# Editing a nanobody against a DUF357 domain-containing protein

The target was a DUF357 domain-containing protein from unclassified Candidatus Bathyarchaeota.

Target sequence: MNSDNEVRPLVGRYISSIELALKDLKIRDSNSTLVEHNMELVIDAVKRYLSDAKYYQEIKKEAIALTSISYAEGLLDALRIMELVDFEWQRVDKS

Starting nanobody, numbered sequentially along the chain: QVQLQESGGGLVQAGGSLRLSCAASGYSVSDLPNGWYRQAPGKEREFVAAILPDGSTSYADSVKGRFTISRDNAKNTVYLQMNSLKPEDTAVYYCAARRVGFVSGLYWGQGTQVTVSS

Predicted starting complex, target first:
Amino acid sequence: MNSDNEVRPLVGRYISSIELALKDLKIRDSNSTLVEHNMELVIDAVKRYLSDAKYYQEIKKEAIALTSISYAEGLLDALRIMELVDFEWQRVDKS
Amino acid sequence: QVQLQESGGGLVQAGGSLRLSCAASGYSVSDLPNGWYRQAPGKEREFVAAILPDGSTSYADSVKGRFTISRDNAKNTVYLQMNSLKPEDTAVYYCAARRVGFVSGLYWGQGTQVTVSS
């Protein structure tokens, strides 16, 4: 559960990637008010789990933070795969 | 609905001890993460300690070994035992509770002043 902080850099990179994706995110054209509403609900959930991940990171529960941010990533990527939103994943890697 | 009330702050000499209490209502302290934060004048609020529903705890590096978070589920109260206090521990201390997952939120108490004299 709680590793020797090996997870900490991953949490930070994933949080940054989600924040960049949300900043650049474009909702694709929809001819349905219901679809637009449901996308907003999913995007709101992404933001809540991002907020949870930051909370767990703050309180030094890195493994739980990783779980929260991974769930947020999955929700957002599902929207991208379904072509409901546009963005490109950007990763902060050390080379 | 969630309400948090801190008590136990005051003036204490460096090296001394103080115990803060946070009486909670609107939820059970065993069901949510609970924690303590502090804010010194001119600084941002910072994490001090947390206790999770499973009983695990976490501490800021600056207080580890000196502060202990605990809870009493029967009294629905969270505690912060502060030992070996230093002047740099002087701050307003806030109790907090966090809802996570599908319903996310952060709830704060009103704060209690802790002043550590040299």
């Amino acid at each position: 559960m709680n590793s020797d902080n090996e997870v900490r850099p991953l949490v930070g990179r994933y949080i940054s990637s989600i924040e960049l994706a949300l900043k650049d995110l474009k909702i694709r054209d929809s001819n349905s008010t219901l679809v637009e509403h449901n996308m907003e609900l999913v995007i709101d959930a992404v933001k809540r789990y991002l907020s949870d991940a930051k909370y767990y990171q703050e309180i030094k529960k890195e493994a739980i933070a990783l779980t929260s941010i991974s769930y947020a990533e999955g929700l957002l990527d599902a929207l991208r795969i379904m072509e409901l939103v546009d963005f490109e994943w950007q990763r902060v890697d050390k080379s | 609905q969630v309400q948090l009330q801190e008590s136990g702050g005051g003036l204490v000499q460096a090296g001394g001890s103080l115990r803060l209490s946070c009486a909670a209502s609107g939820y059970s302290v065993s069901d949510l993460p609970n924690g303590w934060y502090r804010q010194a004048p001119g600084k941002e609020r910072e994490f001090v300690a947390a206790i999770l529903p499973d009983g695990s705890t976490s501490y800021a590096d600056s207080v580890k070994g000196r502060f202990t978070i605990s809870r009493d589920n029967a009294k629905n109260t969270v505690y912060l035992q502060m030992n070996s206090l230093k002047p740099e521990d002087t701050a307003v201390y806030y109790c907090a509770a966090r809802r996570v997952g599908f319903v996310s939120g952060l709830y704060w108490g009103q704060g209690t002043q802790v002043t550590v004299s040299s």

All structures and changes in binding described here were computed, and none was checked by experiment.

## L106R

The binder's L106, in CDR3, had no steady contact with the target. Arginine here was predicted to boost binding, and the edit was kept. R106 formed a salt bridge with target E58, although binder F47 stopped packing against that glutamate. A long, positive side chain probably reached a charge that leucine could not use.

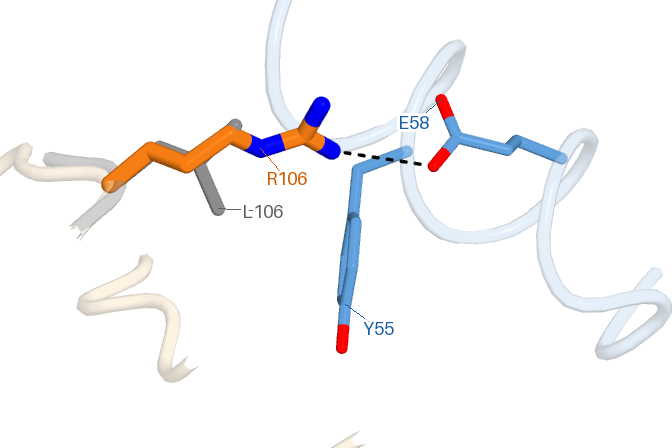
L106R near target Y55 and E58, with the old side chain in gray, the new one in orange and target residues in blue. These views use one predicted model apiece and draw its polar contacts as dashes; the description keeps to bonds found in a majority of the models.

## S58G

In CDR2, binder S58 hydrogen-bonded to the backbone of target I59. With glycine, predicted binding was far weaker, and no reliable pose emerged. Losing the hydroxyl probably removed an anchor, and glycine may also have loosened the backbone.

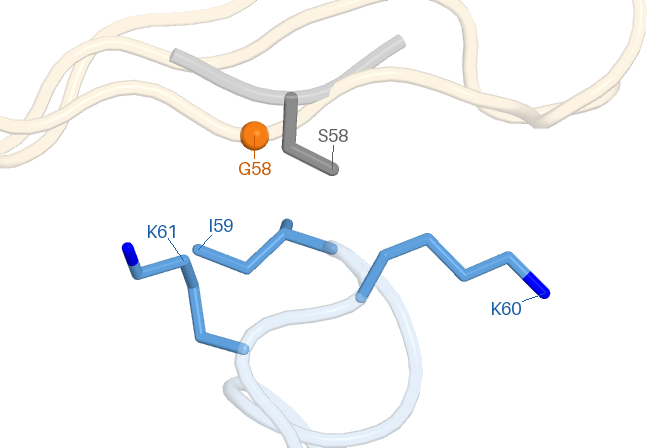
S58G beside target I59, K60 and K61.

## P33A and V100I

Binder P33, in CDR1, lay against target Y55, while V100, in CDR3, packed on target D52 and Y56. The candidate outperformed the best design so far in silico, and both edits were carried forward.

A33 still touched Y55, and I100 now rested on both tyrosines. Binder L52 gained packing on target Y56 and I59, and binder S58 on K61, while binder S56 lost its hydrogen bond to K61. Nonpolar packing may have improved, but neither edit could be credited separately.

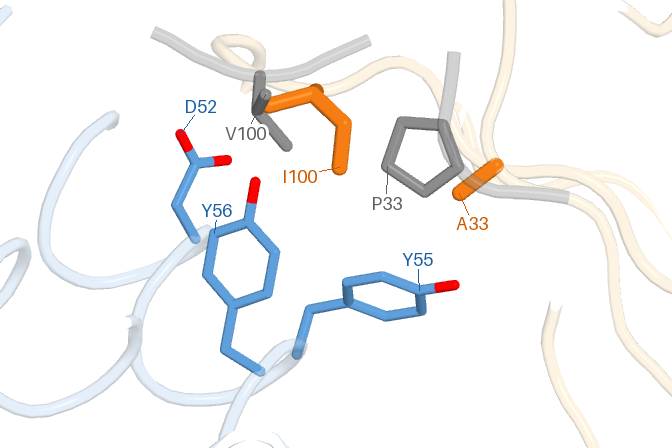
P33A and V100I with target D52, Y55 and Y56.

## L52I and S58W

In CDR2, binder L52 touched target Y56, I59 and K61, and S58 held the I59 backbone while leaning on K61. This was a much poorer predicted binder, with no dependable pose. Tryptophan replaced the small hydroxyl with a bulky ring, and isoleucine moved a branch closer to the backbone. Either could have spoiled the fit.

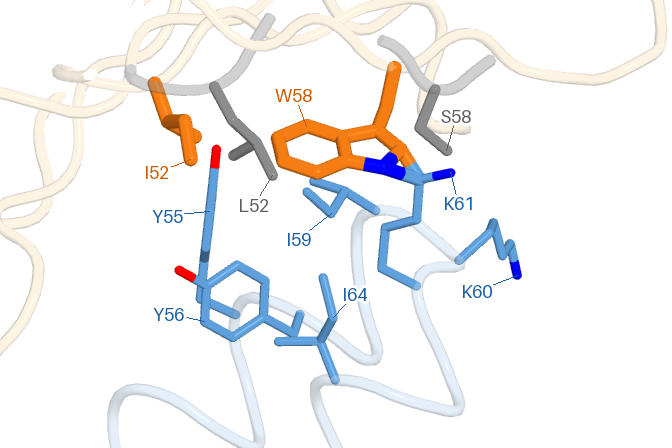
L52I and S58W among target Y55, Y56, I59, K60, K61 and I64.

## A50V and R98S

The binder's A50, in CDR2, packed against target I59. Its R98, in CDR3, hydrogen-bonded to the side chain and backbone of target S51, formed a salt bridge with D52, and packed on D52 and Y55. The pair was predicted to be very harmful, and the complex could not be modelled confidently. Serine was probably too short to replace arginine's contacts, and valine may have crowded I59.

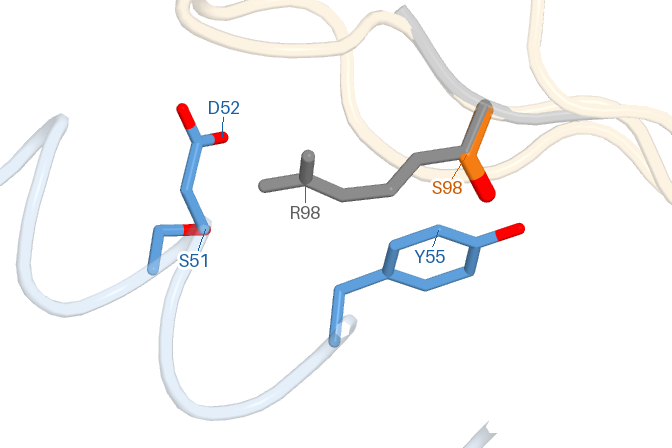
R98S near target S51, D52 and Y55, with the variant laid onto the earlier design's pose.

## A33G, I100Q and R106W

Binder A33 and I100 covered the target's tyrosines, and R106 paired with target E58. Together the edits were predicted to diminish binding sharply.

G33 only grazed Y55, while Q100 packed on target D52 and hydrogen-bonded to Y56. W106 and binder L52 both met Y55, but the salt bridge was gone. The new contacts apparently did not make up for the lost charge pair and packing.

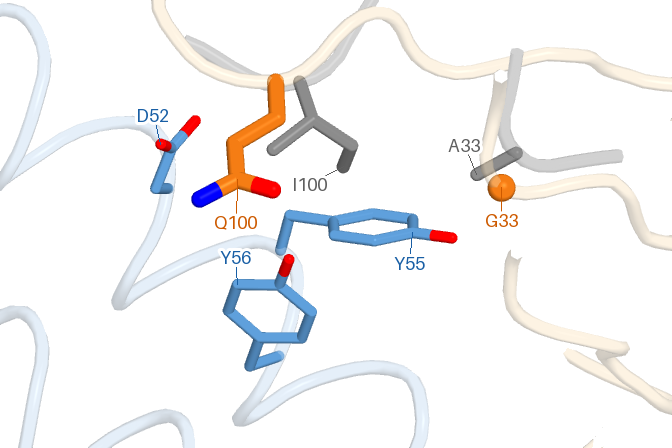
A33G and I100Q beside target D52, Y55 and Y56.

## S58T, F102T and S104N

Binder S58 bonded to the target's I59 backbone and touched K61. In CDR3, the backbone of F102 hydrogen-bonded to target S51, and S104 had no lasting contact at this stage. Predicted binding was stronger, and this candidate became the best design so far.

T58 kept the hydrogen bond and K61 contact and added packing on I59. T102 retained the backbone bond, and N104 made no steady contact. Binder L52 eased off I59, and binder T57 lost a backbone bond to K61. Threonine's extra methyl at 58 was a plausible contributor, though it was not tested alone.

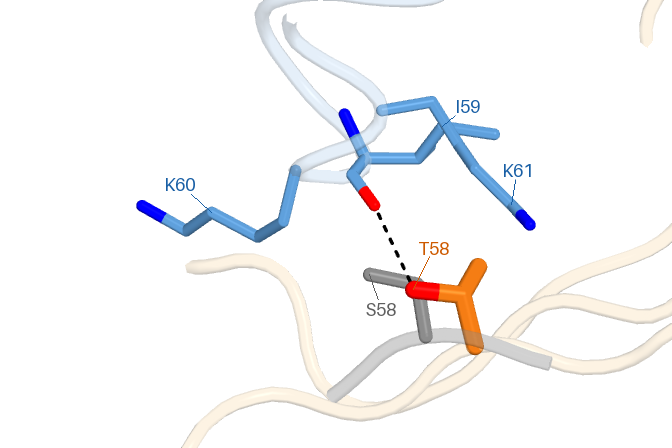
S58T beside target I59, K60 and K61.

## L52Y and T102V

Binder L52 now only brushed target Y55, Y56, I59 and K61, while T102 bonded through its backbone to target S51. The candidate underperformed badly in silico and gave no trustworthy pose. Tyrosine may have been too large for the space at 52, although valine also removed the hydroxyl at 102.

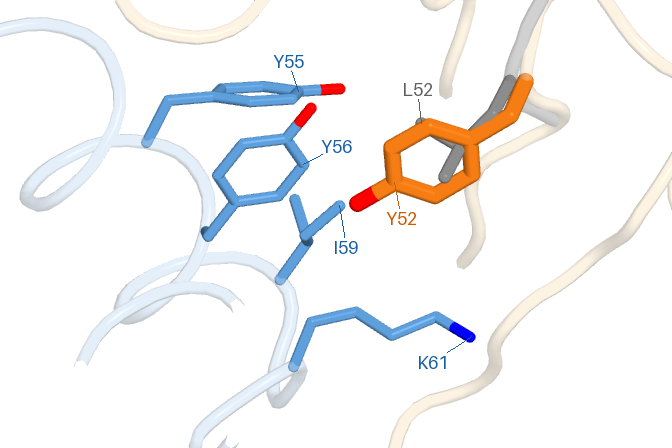
L52Y near target Y55, Y56, I59 and K61, with the variant laid onto the earlier design's pose.

## A33P and I100T

Binder A33 touched target Y55, and I100 touched Y55 and Y56. The edits were predicted to be harmless but brought no gain, so they were not kept.

P33 still packed on Y55, whereas T100 hardly reached target D52 and Y56. Binder L52 gained packing on K61, but T58 lost it on I59, and both R98 and T102 lost a bond to S51. These contacts did not explain the unchanged outcome.

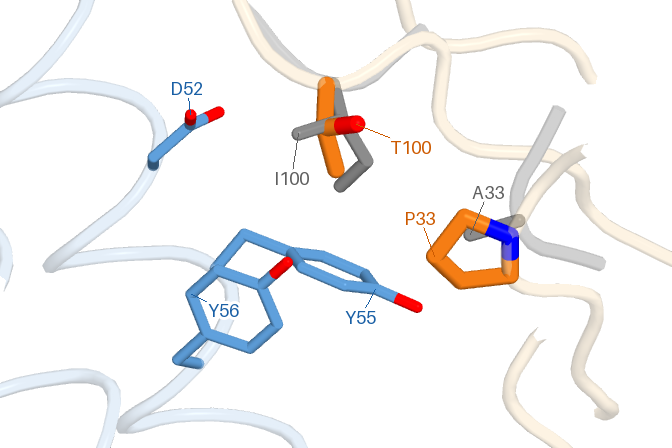
A33P and I100T with target D52, Y55 and Y56.

## I100V and T102Y

Binder I100 lay on the target's two tyrosines, and the T102 backbone held target S51. This candidate was a poorer predicted binder. V100 still packed on both rings, but Y102 merely skimmed S51 and D52, without the backbone bond. The larger residue may have shifted the loop, although its effect was not isolated.

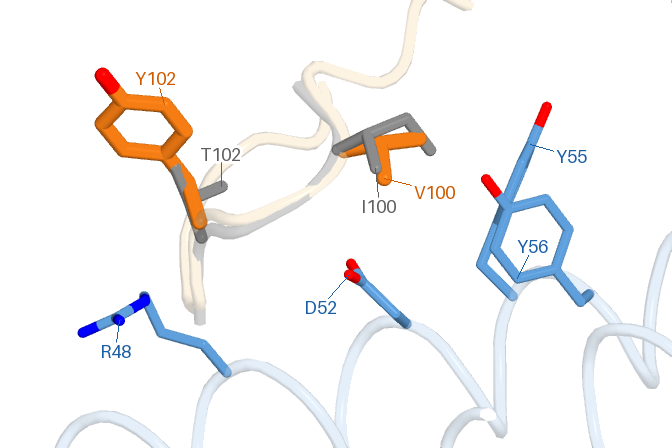
I100V and T102Y near target R48, D52, Y55 and Y56.

## S28T, R98Y and I100V

Binder S28, in CDR1, had no steady target contact. R98 engaged target S51, D52 and Y55, and I100 rested on Y55 and Y56. Predicted binding was about the same, and the best design so far was retained.

T28 stayed out of contact, V100 made only glancing contacts, and binder V103 lost its backbone bond to S51. Packing on I59 passed from binder T58 to L52. Y98 hydrogen-bonded to the side chains and backbones of S51 and D52 and packed on D52 and Y55. Those bonds may have compensated for the salt bridge.

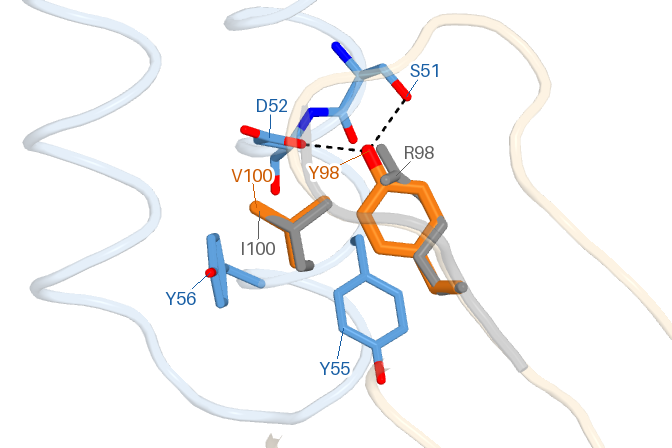
R98Y and I100V with target S51, D52, Y55 and Y56.

## R98N

Here the binder's R98, which linked target S51, D52 and Y55, was edited alone. Asparagine was predicted to diminish binding. N98 kept only the Y55 packing, and binder V103 lost its bond to S51, though R106 gained contact with Y55. Unlike arginine or tyrosine, asparagine was probably too short to reach the polar partners.

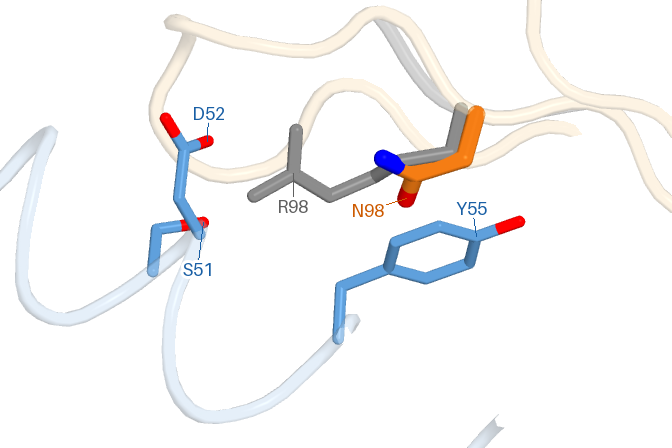
R98N beside target S51, D52 and Y55.

## I100K

Binder I100 packed against target Y55 and Y56. Lysine left predicted binding essentially unchanged and was not adopted. K100 scarcely touched target D52 and Y56 and formed no salt bridge. Binder R98 and V103 each lost a bond to S51, while R98 gained packing on D52 and R106 on Y55. Close packing at position 100 therefore seemed dispensable in this design.

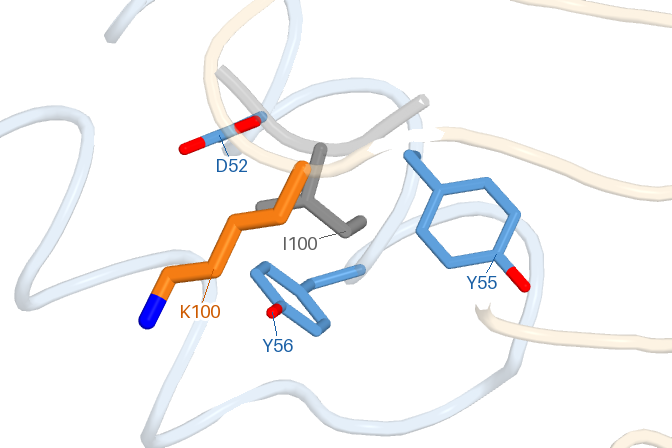
I100K near target D52, Y55 and Y56.

## A33L and T102R

The binder's A33 sat against target Y55, and its T102 backbone bonded to S51. Predicted binding fell steeply with this pair.

L33 reached both Y55 and Y56, but binder I100 lost Y55. R102 only brushed target R48, S51 and D52, without the backbone bond. Binder L52 and R106 picked up packing on K61 and Y55, respectively. Leucine may have crowded the tyrosines, and arginine may have been repelled by R48.

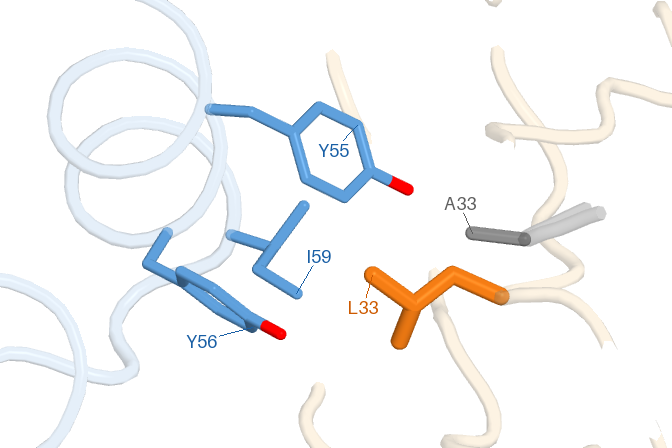
A33L beside target Y55, Y56 and I59.

## L52N and R98N

Binder L52 lightly touched the target's tyrosines, I59 and K61, while R98 held target S51, D52 and Y55. The candidate underperformed by a wide margin in silico, and its pose was uncertain. R98N alone had cost less, which implicated L52N in the further loss. Leucine's nonpolar shape may have mattered more than its light contacts suggested.

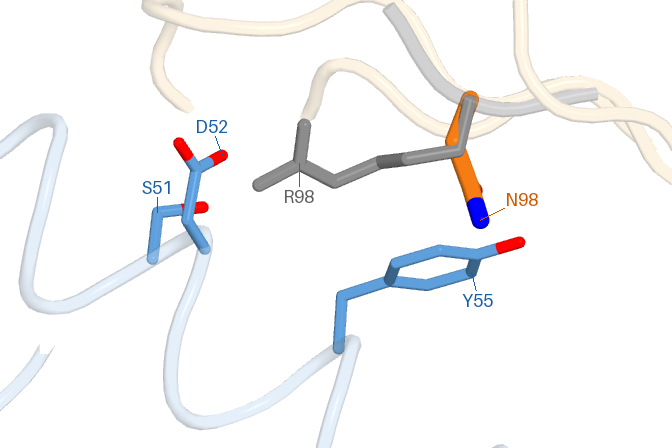
R98N near target S51, D52 and Y55, with the variant laid onto the earlier design's pose.

## T58S, T102F and R106Y

Binder T58 bonded to target I59 and packed on I59 and K61, T102 bonded to S51, and R106 paired with E58. The combination was predicted to be harmful.

S58 kept its hydrogen bond but lost the packing, and F102 barely met target R48, S51 and D52. Y106 packed on Y55 and hydrogen-bonded to E58, and binder T57 regained its bond to K61. These gains apparently fell short of replacing the salt bridge, packing and S51 bond.

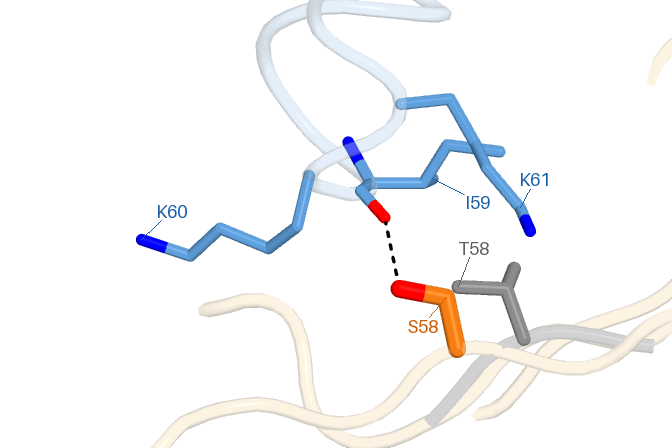
T58S beside target I59, K60 and K61.

## A33L, I100V and G101L

Binder A33 and I100 touched the target's tyrosines, and G101, in CDR3, hydrogen-bonded through its backbone to target D52. The result was a far poorer predicted binder with no convincing pose. Valine at 100 had been tolerated before, so the leucines were the likelier causes. A side chain at 101 may have obstructed the backbone's approach to the target helix.

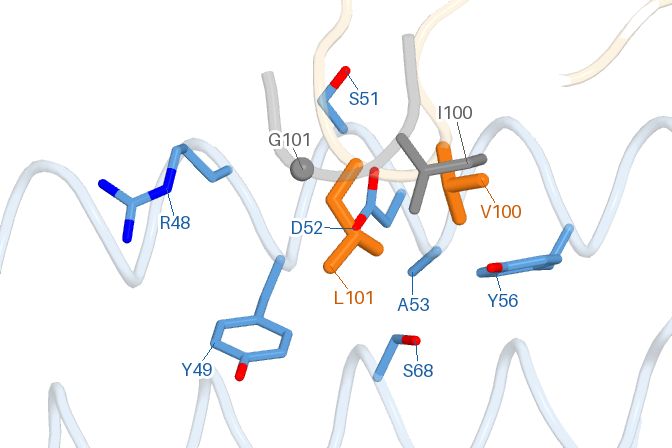
I100V and G101L among target R48, Y49, S51, D52, A53, Y56 and S68, with the variant laid onto the earlier design's pose.

## A33L and R106H

Binder A33 rested on target Y55, and R106 formed the salt bridge to E58. Predicted binding was much weaker. L33 and H106 both packed on Y55, and binder L52 gained contact with K61, but the salt bridge disappeared. Histidine, shorter and mostly uncharged, was probably a poor partner for E58. Leucine at 33 may also have contributed.

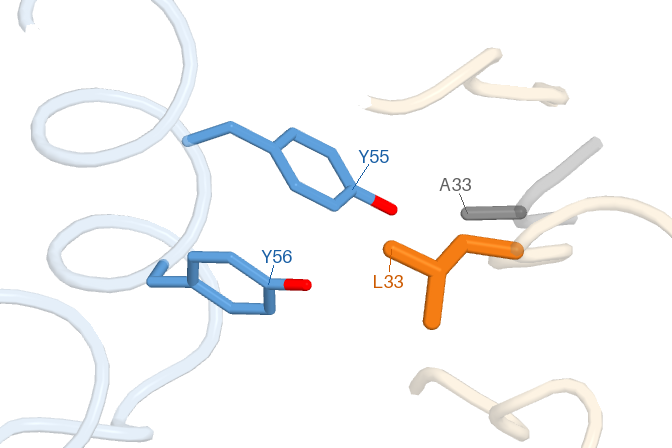
A33L near target Y55 and Y56.

## L52F and G101V

Binder L52 grazed target Y55, Y56, I59 and K61, and the G101 backbone bonded to target D52. These edits were predicted to diminish binding greatly, and no pose could be assigned with confidence. Both added bulk where space may have been limited, and their effects could not be separated.

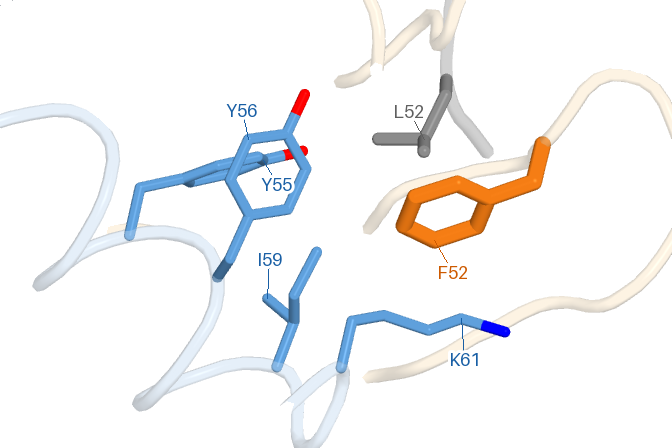
L52F beside target Y55, Y56, I59 and K61.

## The final design

The best design overall carried P33A, S58T, V100I, F102T, S104N and L106R. It was a far better predicted binder than the starting nanobody, and its interface was modelled with confidence.

Final sequence: QVQLQESGGGLVQAGGSLRLSCAASGYSVSDLANGWYRQAPGKEREFVAAILPDGSTTYADSVKGRFTISRDNAKNTVYLQMNSLKPEDTAVYYCAARRIGTVNGRYWGQGTQVTVSS

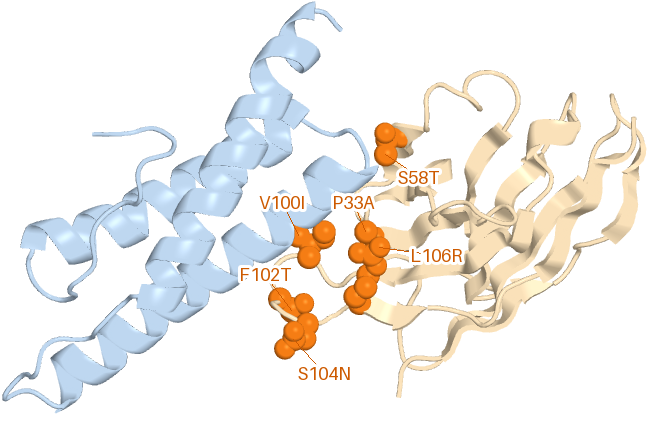
The whole final complex, with the target in pale blue, the binder in pale orange and side chains that differ from the start as orange spheres.

## What this target wants from a binder

The predictions favored a binder that followed the target's helical surface from K47 to I59 and reached the loop at K60 and K61. Target S51 and D52 suited a long, hydrogen-bonding side chain at binder position 98, either arginine or, in one combination, tyrosine. They also bonded to the backbone of binder G101, T102 and V103, with V103 packing on target K47 and R48. Target E58 favored arginine at binder 106, alongside a hydrogen bond from framework Y37.

The target's I59 backbone favored a small hydroxyl-bearing residue at binder 58, with threonine adding packing. Binder F47 and A50 also covered I59. Target Y55 suited a compact alanine or proline at binder 33. Isoleucine at binder 100 covered Y55 and Y56, though that position tolerated variety, including lysine.

The predictions argued most directly against glycine at binder 58 and a short side chain at 98. They also disfavored replacing binder L52, G101 or R106, putting leucine at 33, or enlarging T102, although those edits were only tried in combinations.